How does a small helical protein hold on to a surface where greasy side chains sit among charged and polar ones? It has to cover the former without stranding the latter away from water. That is the problem posed by a largely helical patch on epidermin decarboxylase from Bacillota, approached here with a 70-residue minibinder. All structures are computed, and so is every verdict on whether a substitution strengthens, weakens or maintains binding.

The target sequence is: MYGKLLICATASINVININHYIVELKQHFDEVNILFSPSSKNFINTDVLKLFCDNLYDEIKDPLLNHINIVENHEYILVLPASANTINKIANGICDNLLTTVCLTGYQKLFIFPNMNIRMWGNPFLQKNIDLLKNNDVKVYSPDMNKSFEISSGRYKNNITMPNIENVLNFVLNNEKRPLD

The starting binder is: SVISFILKRIKKLLKNSKDDEEDRKKNKKIVREALEFLFDYDDDNDDVLRLLKAVAKDDDGDVDDILELL

Predicted starting complex, target first:
């Protein structure tokens, strides 16, 4: 069993599948804890999710939560799924909620899994921010693409898909963050 | 196991709901949704299937009946 893992889940429709990731990751890690961005709570029933994870951090329900203690309690911090908004905030040092504050504090432990619409993925300001993160040793997963039917256009279009669990595990375990010298 | 971990959490949730009928109904719905997920995840688990059948009773499908299986 590897150590303790934190999932920082941000706004994406694909966050509805987070329970599958929690269950699979708990087979390999001592603890799997989760922290939602404020907007990501709209996509999931947190009452059910509390049965699957070890801890769900909620800064409204527990105002004594401390970002330093959260970071120190985890060996791995996954941003899964990582929205464009959250990636841009992390790259620019913005810490306007508990999730972004944890990501700022624990940046050496970060593994970022981008998930967004393909038009957002192609944005040059986002890509510049991803390059900035990578140049500072933050691990950013290269997202998978899959075709999906777009009702408005009547065509299949490439979209960013959630990574499968094997790819998540391999990325985390093969790319462990190194301490700053 | 992970399923055993989740079933223990389900047991604790149902035990804590004995005080209020609204809490019992809410928690039974939460447990049903969790068991439906676990069955989709591992459809060969006999314990999950038995629990899901017990929770699916519309009538007085009693929390006590579910707890007895746990």
């Amino acid at each position: 069993m590897y150590g303790k893992l934190l999932i920082c889940a941000t706004a994406s429709i694909n966050v509805i599948n987070i329970n599958h990731y929690i269950v699979e990751l708990k087979q390999h890690f001592d603890e799997v804890n989760i922290l939602f961005s404020p907007s990501s709570k709209n996509f999931i029933n947190t009452d059910v999710l509390k049965l699957f994870c070890d801890n769900l951090y909620d800064e409204i329900k527990d105002p004594l939560l401390n970002h330093i203690n959260i970071v120190e309690n985890h060996e791995y911090i996954l941003v899964l799924p990582a929205s464009a908004n959250t990636i841009n905030k992390i790259a620019n040092g913005i810490c306007d909620n508990l999730l972004t504050t944890v990501c700022l504090t624990g940046y050496q432990k970060l593994f970022i899994f981008p998930n967004m619409n393909i038009r957002m993925w192609g944005n040059p300001f986002l890509q510049k921010n991803i390059d900035l993160l990578k140049n500072n040793d933050v691990k950013v997963y290269s997202p998978d693409m899959n075709k999906s039917f777009e009702i408005s256009s009547g065509r299949y279009k490439n979209n960013i898909t959630m990574p499968n669990i094997e790819n998540v595990l391999n990325f985390v375990l093969n790319n462990e963050k190194r301490p700053l010298d | 196991s992970v399923i055993s971990f989740i079933l223990k959490r389900i047991k604790k949730l149902l035990k804590n709901s004995k005080d209020d009928e609204e809490d019992r109904k809410k928690n039974k719905k939460i447990v049903r949704e969790a068991l439906e997920f676990l069955f989709d995840y591992d459809d060969d688990n006999d314990d999950v299937l038995r629990l899901l059948k017990a929770v699916a009773k519309d009538d007085d499908g009693d929390v006590d009946d579910i707890l007895e299986l746990l």

The target offers nonpolar Val23, Val48, Leu51 and Phe52, bordered by residues such as Asn19, His20, Lys26, Gln27 and Asp47. The binder's first helix meets them with Val2, Phe5, Ile6, Arg9 and Leu13, and its second with Ile30, Glu33, Ala34, Phe37, Leu38 and Tyr41. Each round modifies the best design so far, called the template, and is judged against it.

The first round makes Ile10→Val in the first helix. Taken alone, this variant is predicted to bind about as tightly as the template. Both side chains only graze the target's Leu51, so removing a methylene group probably costs little. The template keeps Ile10.

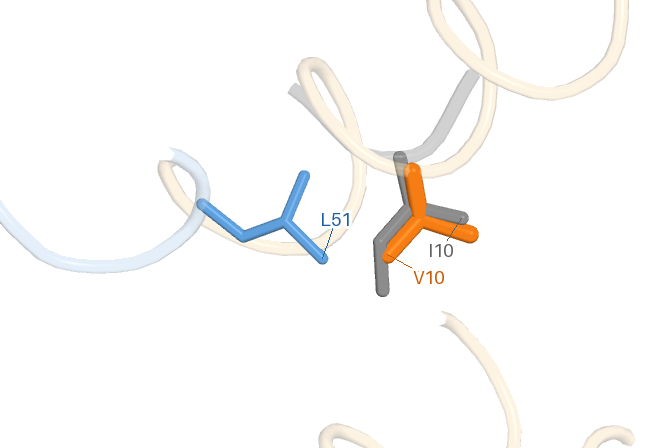
Ile10→Val beside the target's Leu51, with the old side chain gray, the new one orange and target residues blue. Here and below, any dashes link polar atoms that lie close in one sampled model; the description keeps to bonds found in a majority of the models.

Next comes Ala34→Phe in the second helix. Compared with the template, this binder shows a large loss of predicted affinity. Ala34 rests against the target's Phe52, and the variant cannot be placed confidently on the target. A likely reading is that a ring cannot fit where a methyl group already makes contact. Ala34 stays.

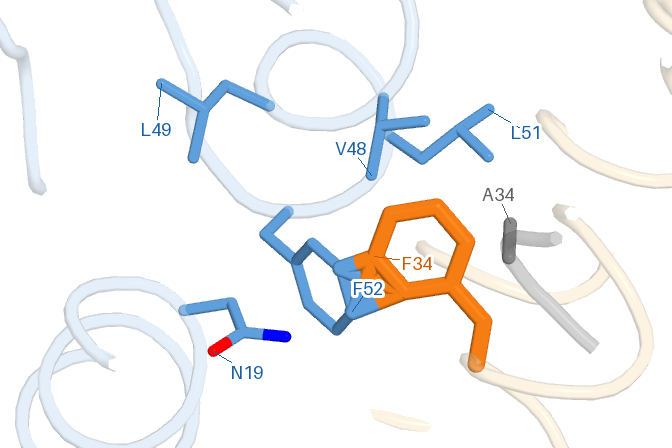
Ala34→Phe with the target's Val48, Leu51 and Phe52.

With Ile6→Arg, the binder is expected to grip the target far worse. Ile6 meets the target's Phe52 from the first helix, whereas the arginine variant has no reliable bound structure. A long, charged side chain plausibly suits this nonpolar spot poorly, and it is dropped.

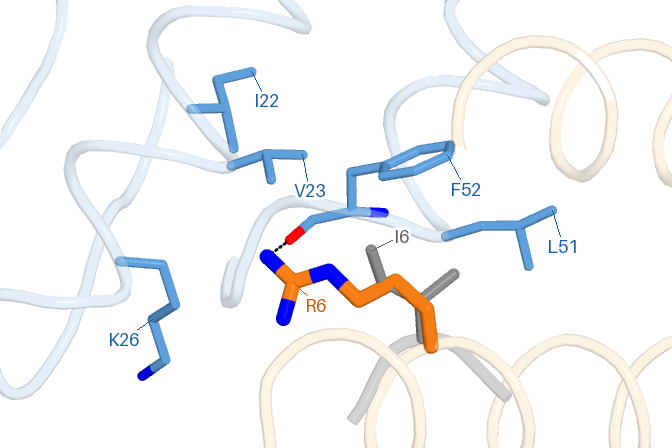
Ile6→Arg near the target's Val23, Leu51 and Phe52.

The model estimates that Phe37→Met leaves binding essentially unchanged. Phe37 lies against the target's Asn19, His20, Val23 and Phe52. Flexible methionine keeps Asn19 and Phe52 and trades the others for Val48, while the binder's Glu33 gains a hydrogen bond to the target's Asn45. An aromatic ring seems dispensable here, but the template stands.

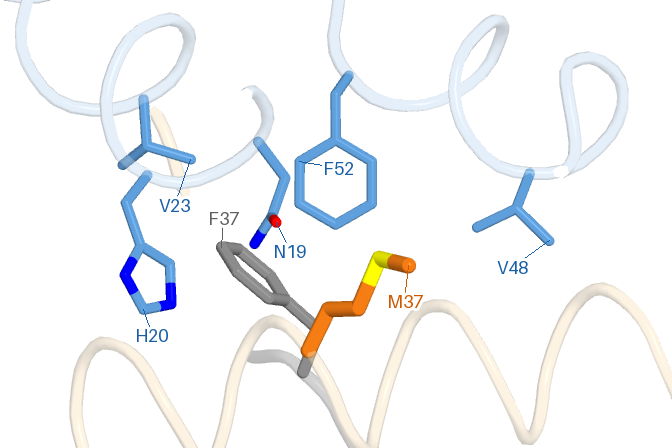
Phe37→Met among the target's Asn19, His20, Val23, Val48 and Phe52.

For Val2→Met, the predicted result is a setback. Val2, near the start of the first helix, touches the target's Val23, Lys26 and Gln27, while methionine retains only Val23. The longer chain apparently sits less snugly, so valine remains.

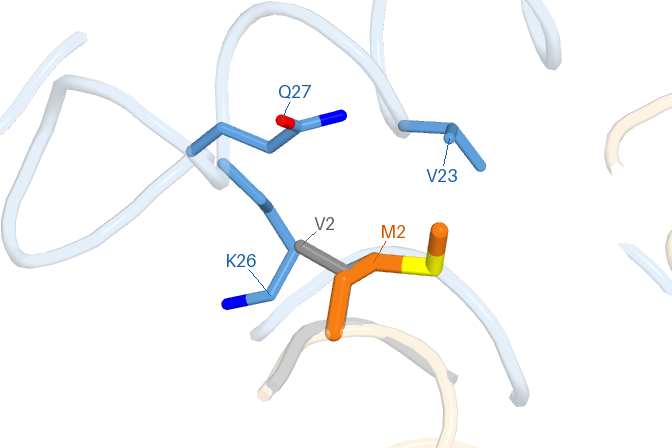
Val2→Met beside the target's Val23, Lys26 and Gln27.

Following Val2→Ile, Arg9→Asp, Lys26→Arg and Glu33→Asp together, the modelled complex shows severely impaired binding. Ile2 loses the target's Gln27. Asp9 still touches the target's Leu51 but lacks arginine's hydrogen bonds to the backbone of Lys50 and Cys53. The binder's Arg26 gives up a marginal contact with the target's Asp47, and the shorter Asp33 only brushes Asn45 and Val48. The blame cannot be apportioned, and all are discarded.

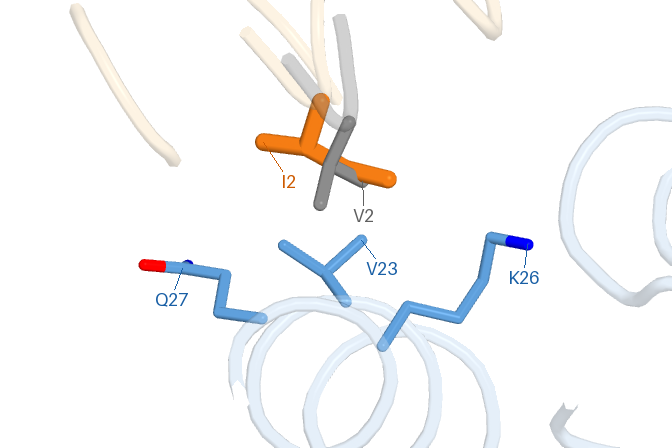
Val2→Ile, one of this round's substitutions, with the target's Val23, Lys26 and Gln27.

Taken alone, Arg9→Tyr is predicted to bind far less tightly than the template. Arg9 lies along the target's Leu51 and hydrogen-bonds to the backbone on either side of it. Tyrosine yields no trustworthy complex, perhaps because its rigid ring cannot adapt to that backbone. It is not kept.

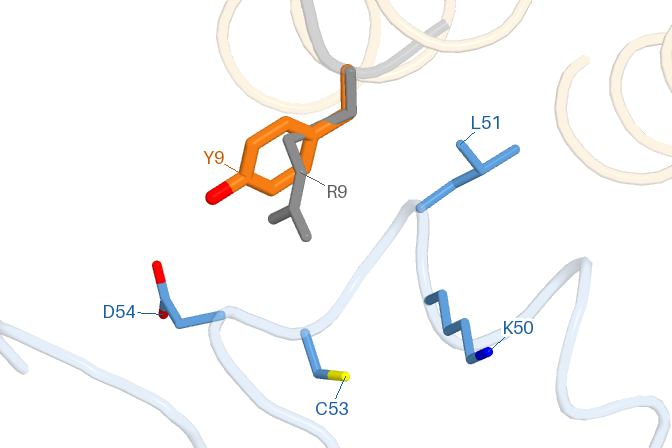
Arg9→Tyr near the target's Lys50, Leu51, Cys53 and Asp54.

The binder carrying Ile6→Tyr and Arg9→Asp shows a steep fall in computed affinity. No dependable bound arrangement emerges, so there are no new contacts to read. Tyrosine may crowd the target's Phe52, and aspartate cannot donate arginine's hydrogen bonds, but either or both could be responsible. The template is unchanged.

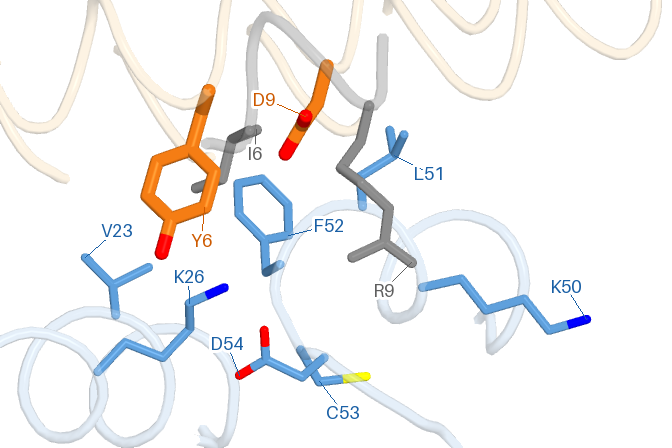
Ile6→Tyr and Arg9→Asp with the target's Lys50, Leu51, Phe52 and Cys53.

With Ile6→Val, the binder is predicted to grip better. Valine keeps the target's Phe52 and adds Leu51. The binder's Phe5 now reaches Phe52 too, and Arg9 reaches Asp54, although Val2 loses the target's Gln27 and Tyr41 its hydrogen bond to Glu24. A smaller nonpolar side chain may let the helix settle closer, which also fits the trouble with arginine and tyrosine here. This becomes the template.

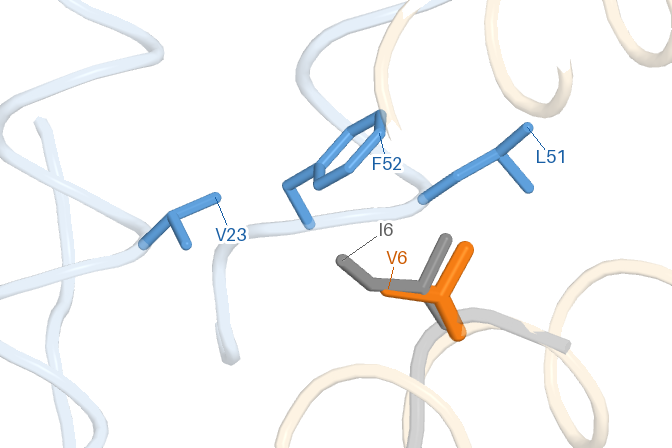
Ile6→Val beside the target's Val23, Leu51 and Phe52.

The model estimates that Ile30→His with Asp40→Tyr greatly diminishes binding. His30 touches the target's Asp47 and Val48 just as isoleucine does, and Tyr40 reaches the target's His20, where aspartate has no stable contact. These contacts do not explain the loss. Neither substitution is retained.

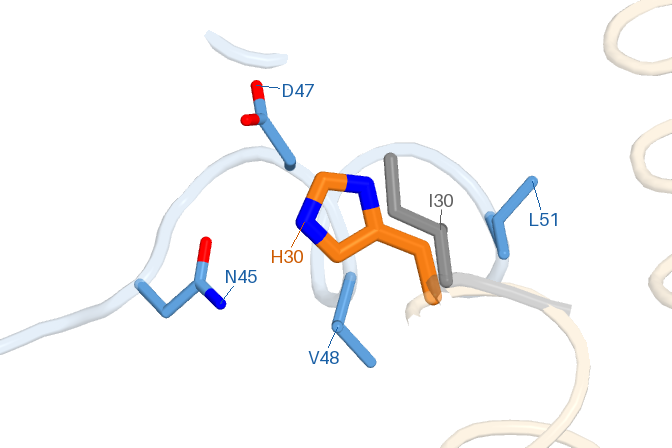
Ile30→His, one of the pair, with the target's Asp47 and Val48.

For Glu33→Phe with Phe37→Gly, the prediction is a major setback. Phe33 keeps glutamate's contact with the target's Val48, but Gly37 abandons Asn19, His20, Val23 and Phe52. The binder's Lys26 gains a salt bridge to the target's Asp47, while Arg9 stops packing against Asp54. Glycine leaves a gap and tends to destabilize helices, making it the likelier, though unproven, culprit. Both are dropped.

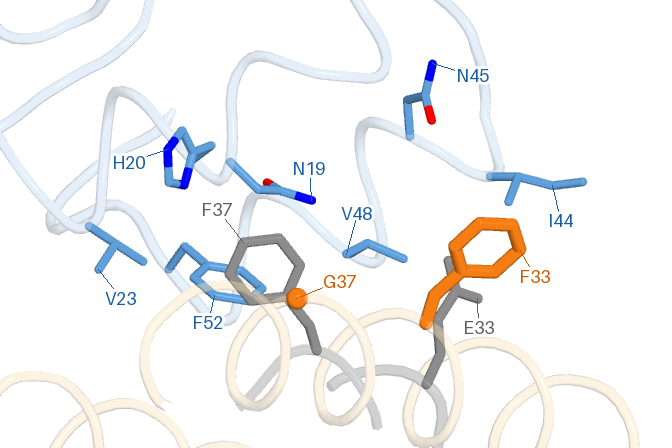
Glu33→Phe and Phe37→Gly with the target's Asn19, His20, Val23, Val48 and Phe52.

Following Arg9→Asn and Phe37→Val, the modelled complex shows improved binding. Asn9 exchanges arginine's backbone hydrogen bonds for one to the backbone of the target's Leu51, still lying against that residue. Val37 keeps the target's Asn19, His20 and Phe52 but releases Val23. Elsewhere, the binder's Lys26 forms a salt bridge with the target's Asp47, Asp40 hydrogen-bonds to His20, and Tyr41 packs against Glu24. Shorter side chains may allow this closer approach, though neither earns the credit alone. Both enter the template.

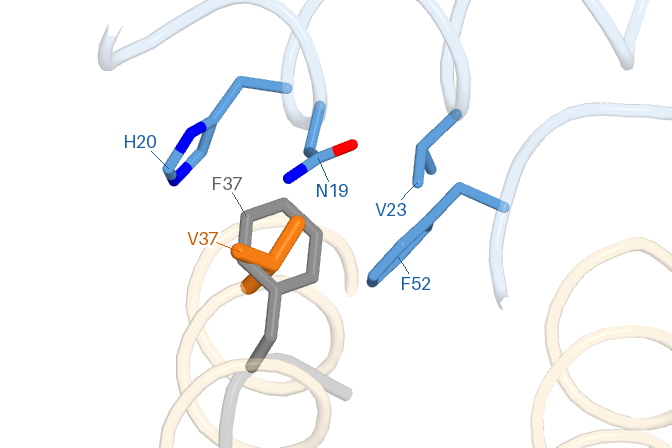
Phe37→Val, one of the pair, among the target's Asn19, His20, Val23 and Phe52.

On its own, Val37→His is expected to bind far less tightly than the template. Histidine keeps the target's Asn19 and Phe52 but loses His20, as does the binder's Asp40. Since phenylalanine and methionine are tolerated here, polarity is a more plausible problem than size alone. Val37 stays.

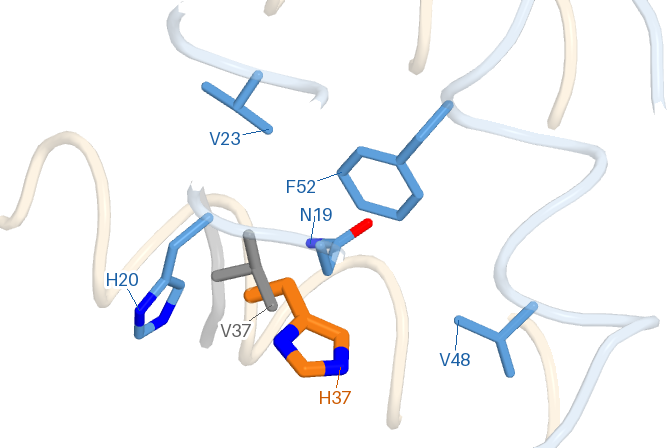
Val37→His among the target's Asn19, His20 and Phe52.

The binder carrying Val6→Ile, Ile30→Val, Leu38→Gln and Tyr41→Phe shows a loss of predicted affinity. Ile6 and Val30 keep their predecessors' partners. Gln38 still touches the target's Phe52, adds Val23 and hydrogen-bonds to Asn19 and His20. However, Phe41 loses tyrosine's hold on the target's Val23, Glu24 and Gln27, the binder's Phe5 leaves Phe52, and Val37 no longer packs against Asn19 or His20. New hydrogen bonds evidently need not outweigh lost packing, though no single cause is isolated. The set is rejected.

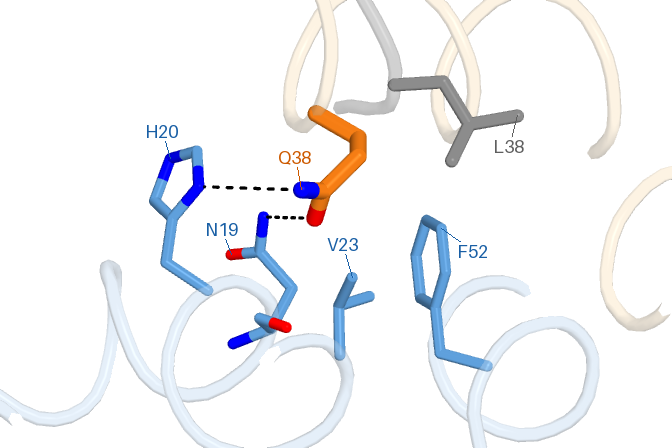
Leu38→Gln with the target's Asn19, His20, Val23 and Phe52, the old binder laid onto the new pose.

With Glu21→Lys, Ile30→Thr, Tyr41→Val and Asp43→Pro, the binder is computed to grip better. Thr30, β-branched like isoleucine, keeps the target's Asp47 and Val48. Val41 retains only the target's Val23, giving up Glu24 and Gln27. Position 21 in the second helix and position 43 in a loop make no lasting target contact before or after. The contacts leave the gain unexplained, although the binder's reduced negative charge or a stiffer loop might contribute. All are carried forward.

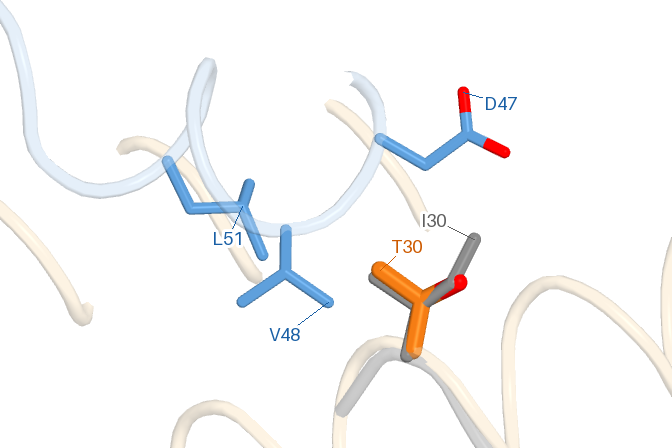
Ile30→Thr, one of this round's substitutions, beside the target's Asp47, Val48 and Leu51.

The model estimates that Val2→Ala with Phe39→Tyr makes no real difference to binding. Ala2 keeps the target's Val23 and Lys26 but not Gln27, and the binder's Phe5 slips off Phe52. Neither side chain at position 39 engages the target. The lost contacts appear affordable, but the template stands.

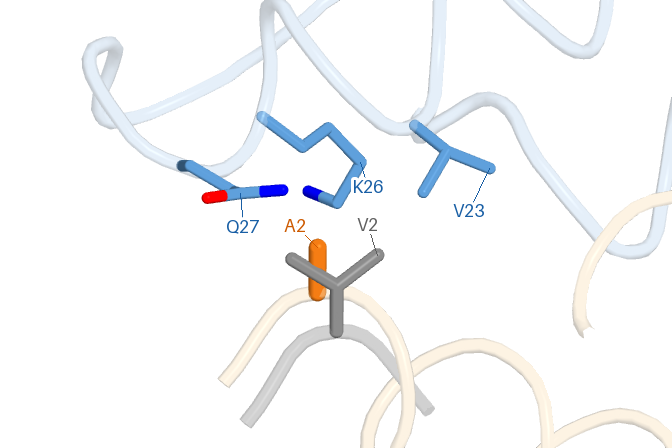
Val2→Ala, one of the pair, beside the target's Val23, Lys26 and Gln27.

The best design therefore carries Ile6→Val, Arg9→Asn, Glu21→Lys, Ile30→Thr, Phe37→Val, Tyr41→Val and Asp43→Pro. It is predicted to bind far better than the start, with a confidently modelled interface.

Its sequence is: SVISFVLKNIKKLLKNSKDDKEDRKKNKKTVREALEVLFDVDPDNDDVLRLLKAVAKDDDGDVDDILELL

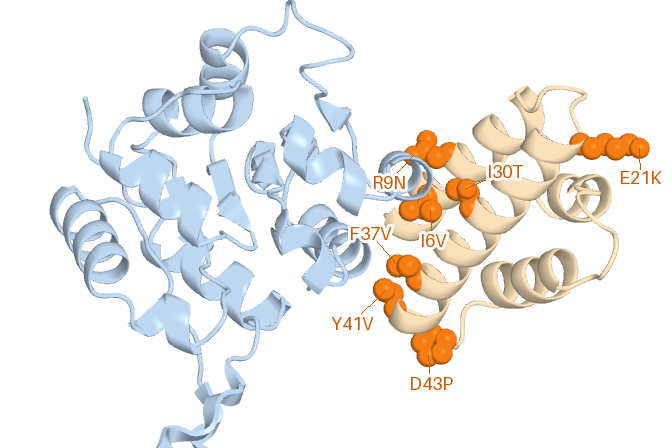
The final complex, with the target pale blue, the binder pale orange and side chains that differ from the start as orange spheres.

The predictions favor compact, nonpolar packing around the target's Phe52, supplied by the binder's Val6, Ala34 and Val37 alongside Phe5 and Leu38. Position 6 does best with valine, position 34 with alanine rather than phenylalanine, and position 37 accepts several hydrophobic side chains. The binder's Asn9, Ile10 and Leu13 cover the target's Leu51, with a backbone hydrogen-bond donor at position 9 in every template. Thr30 and Glu33 meet the target's Val48, and small nonpolar residues at positions 2 and 41 suffice for Val23. At the rim, the binder's Lys26 pairs with the target's Asp47 and Asp40 with His20, although neither pairing is tested alone.

The predictions disfavor methionine at position 2, arginine at 6, tyrosine at 9, phenylalanine at 34 and histidine at 37. Tyrosine at 6, aspartate at 9 and glycine at 37 are also suspect, but appear only alongside other substitutions.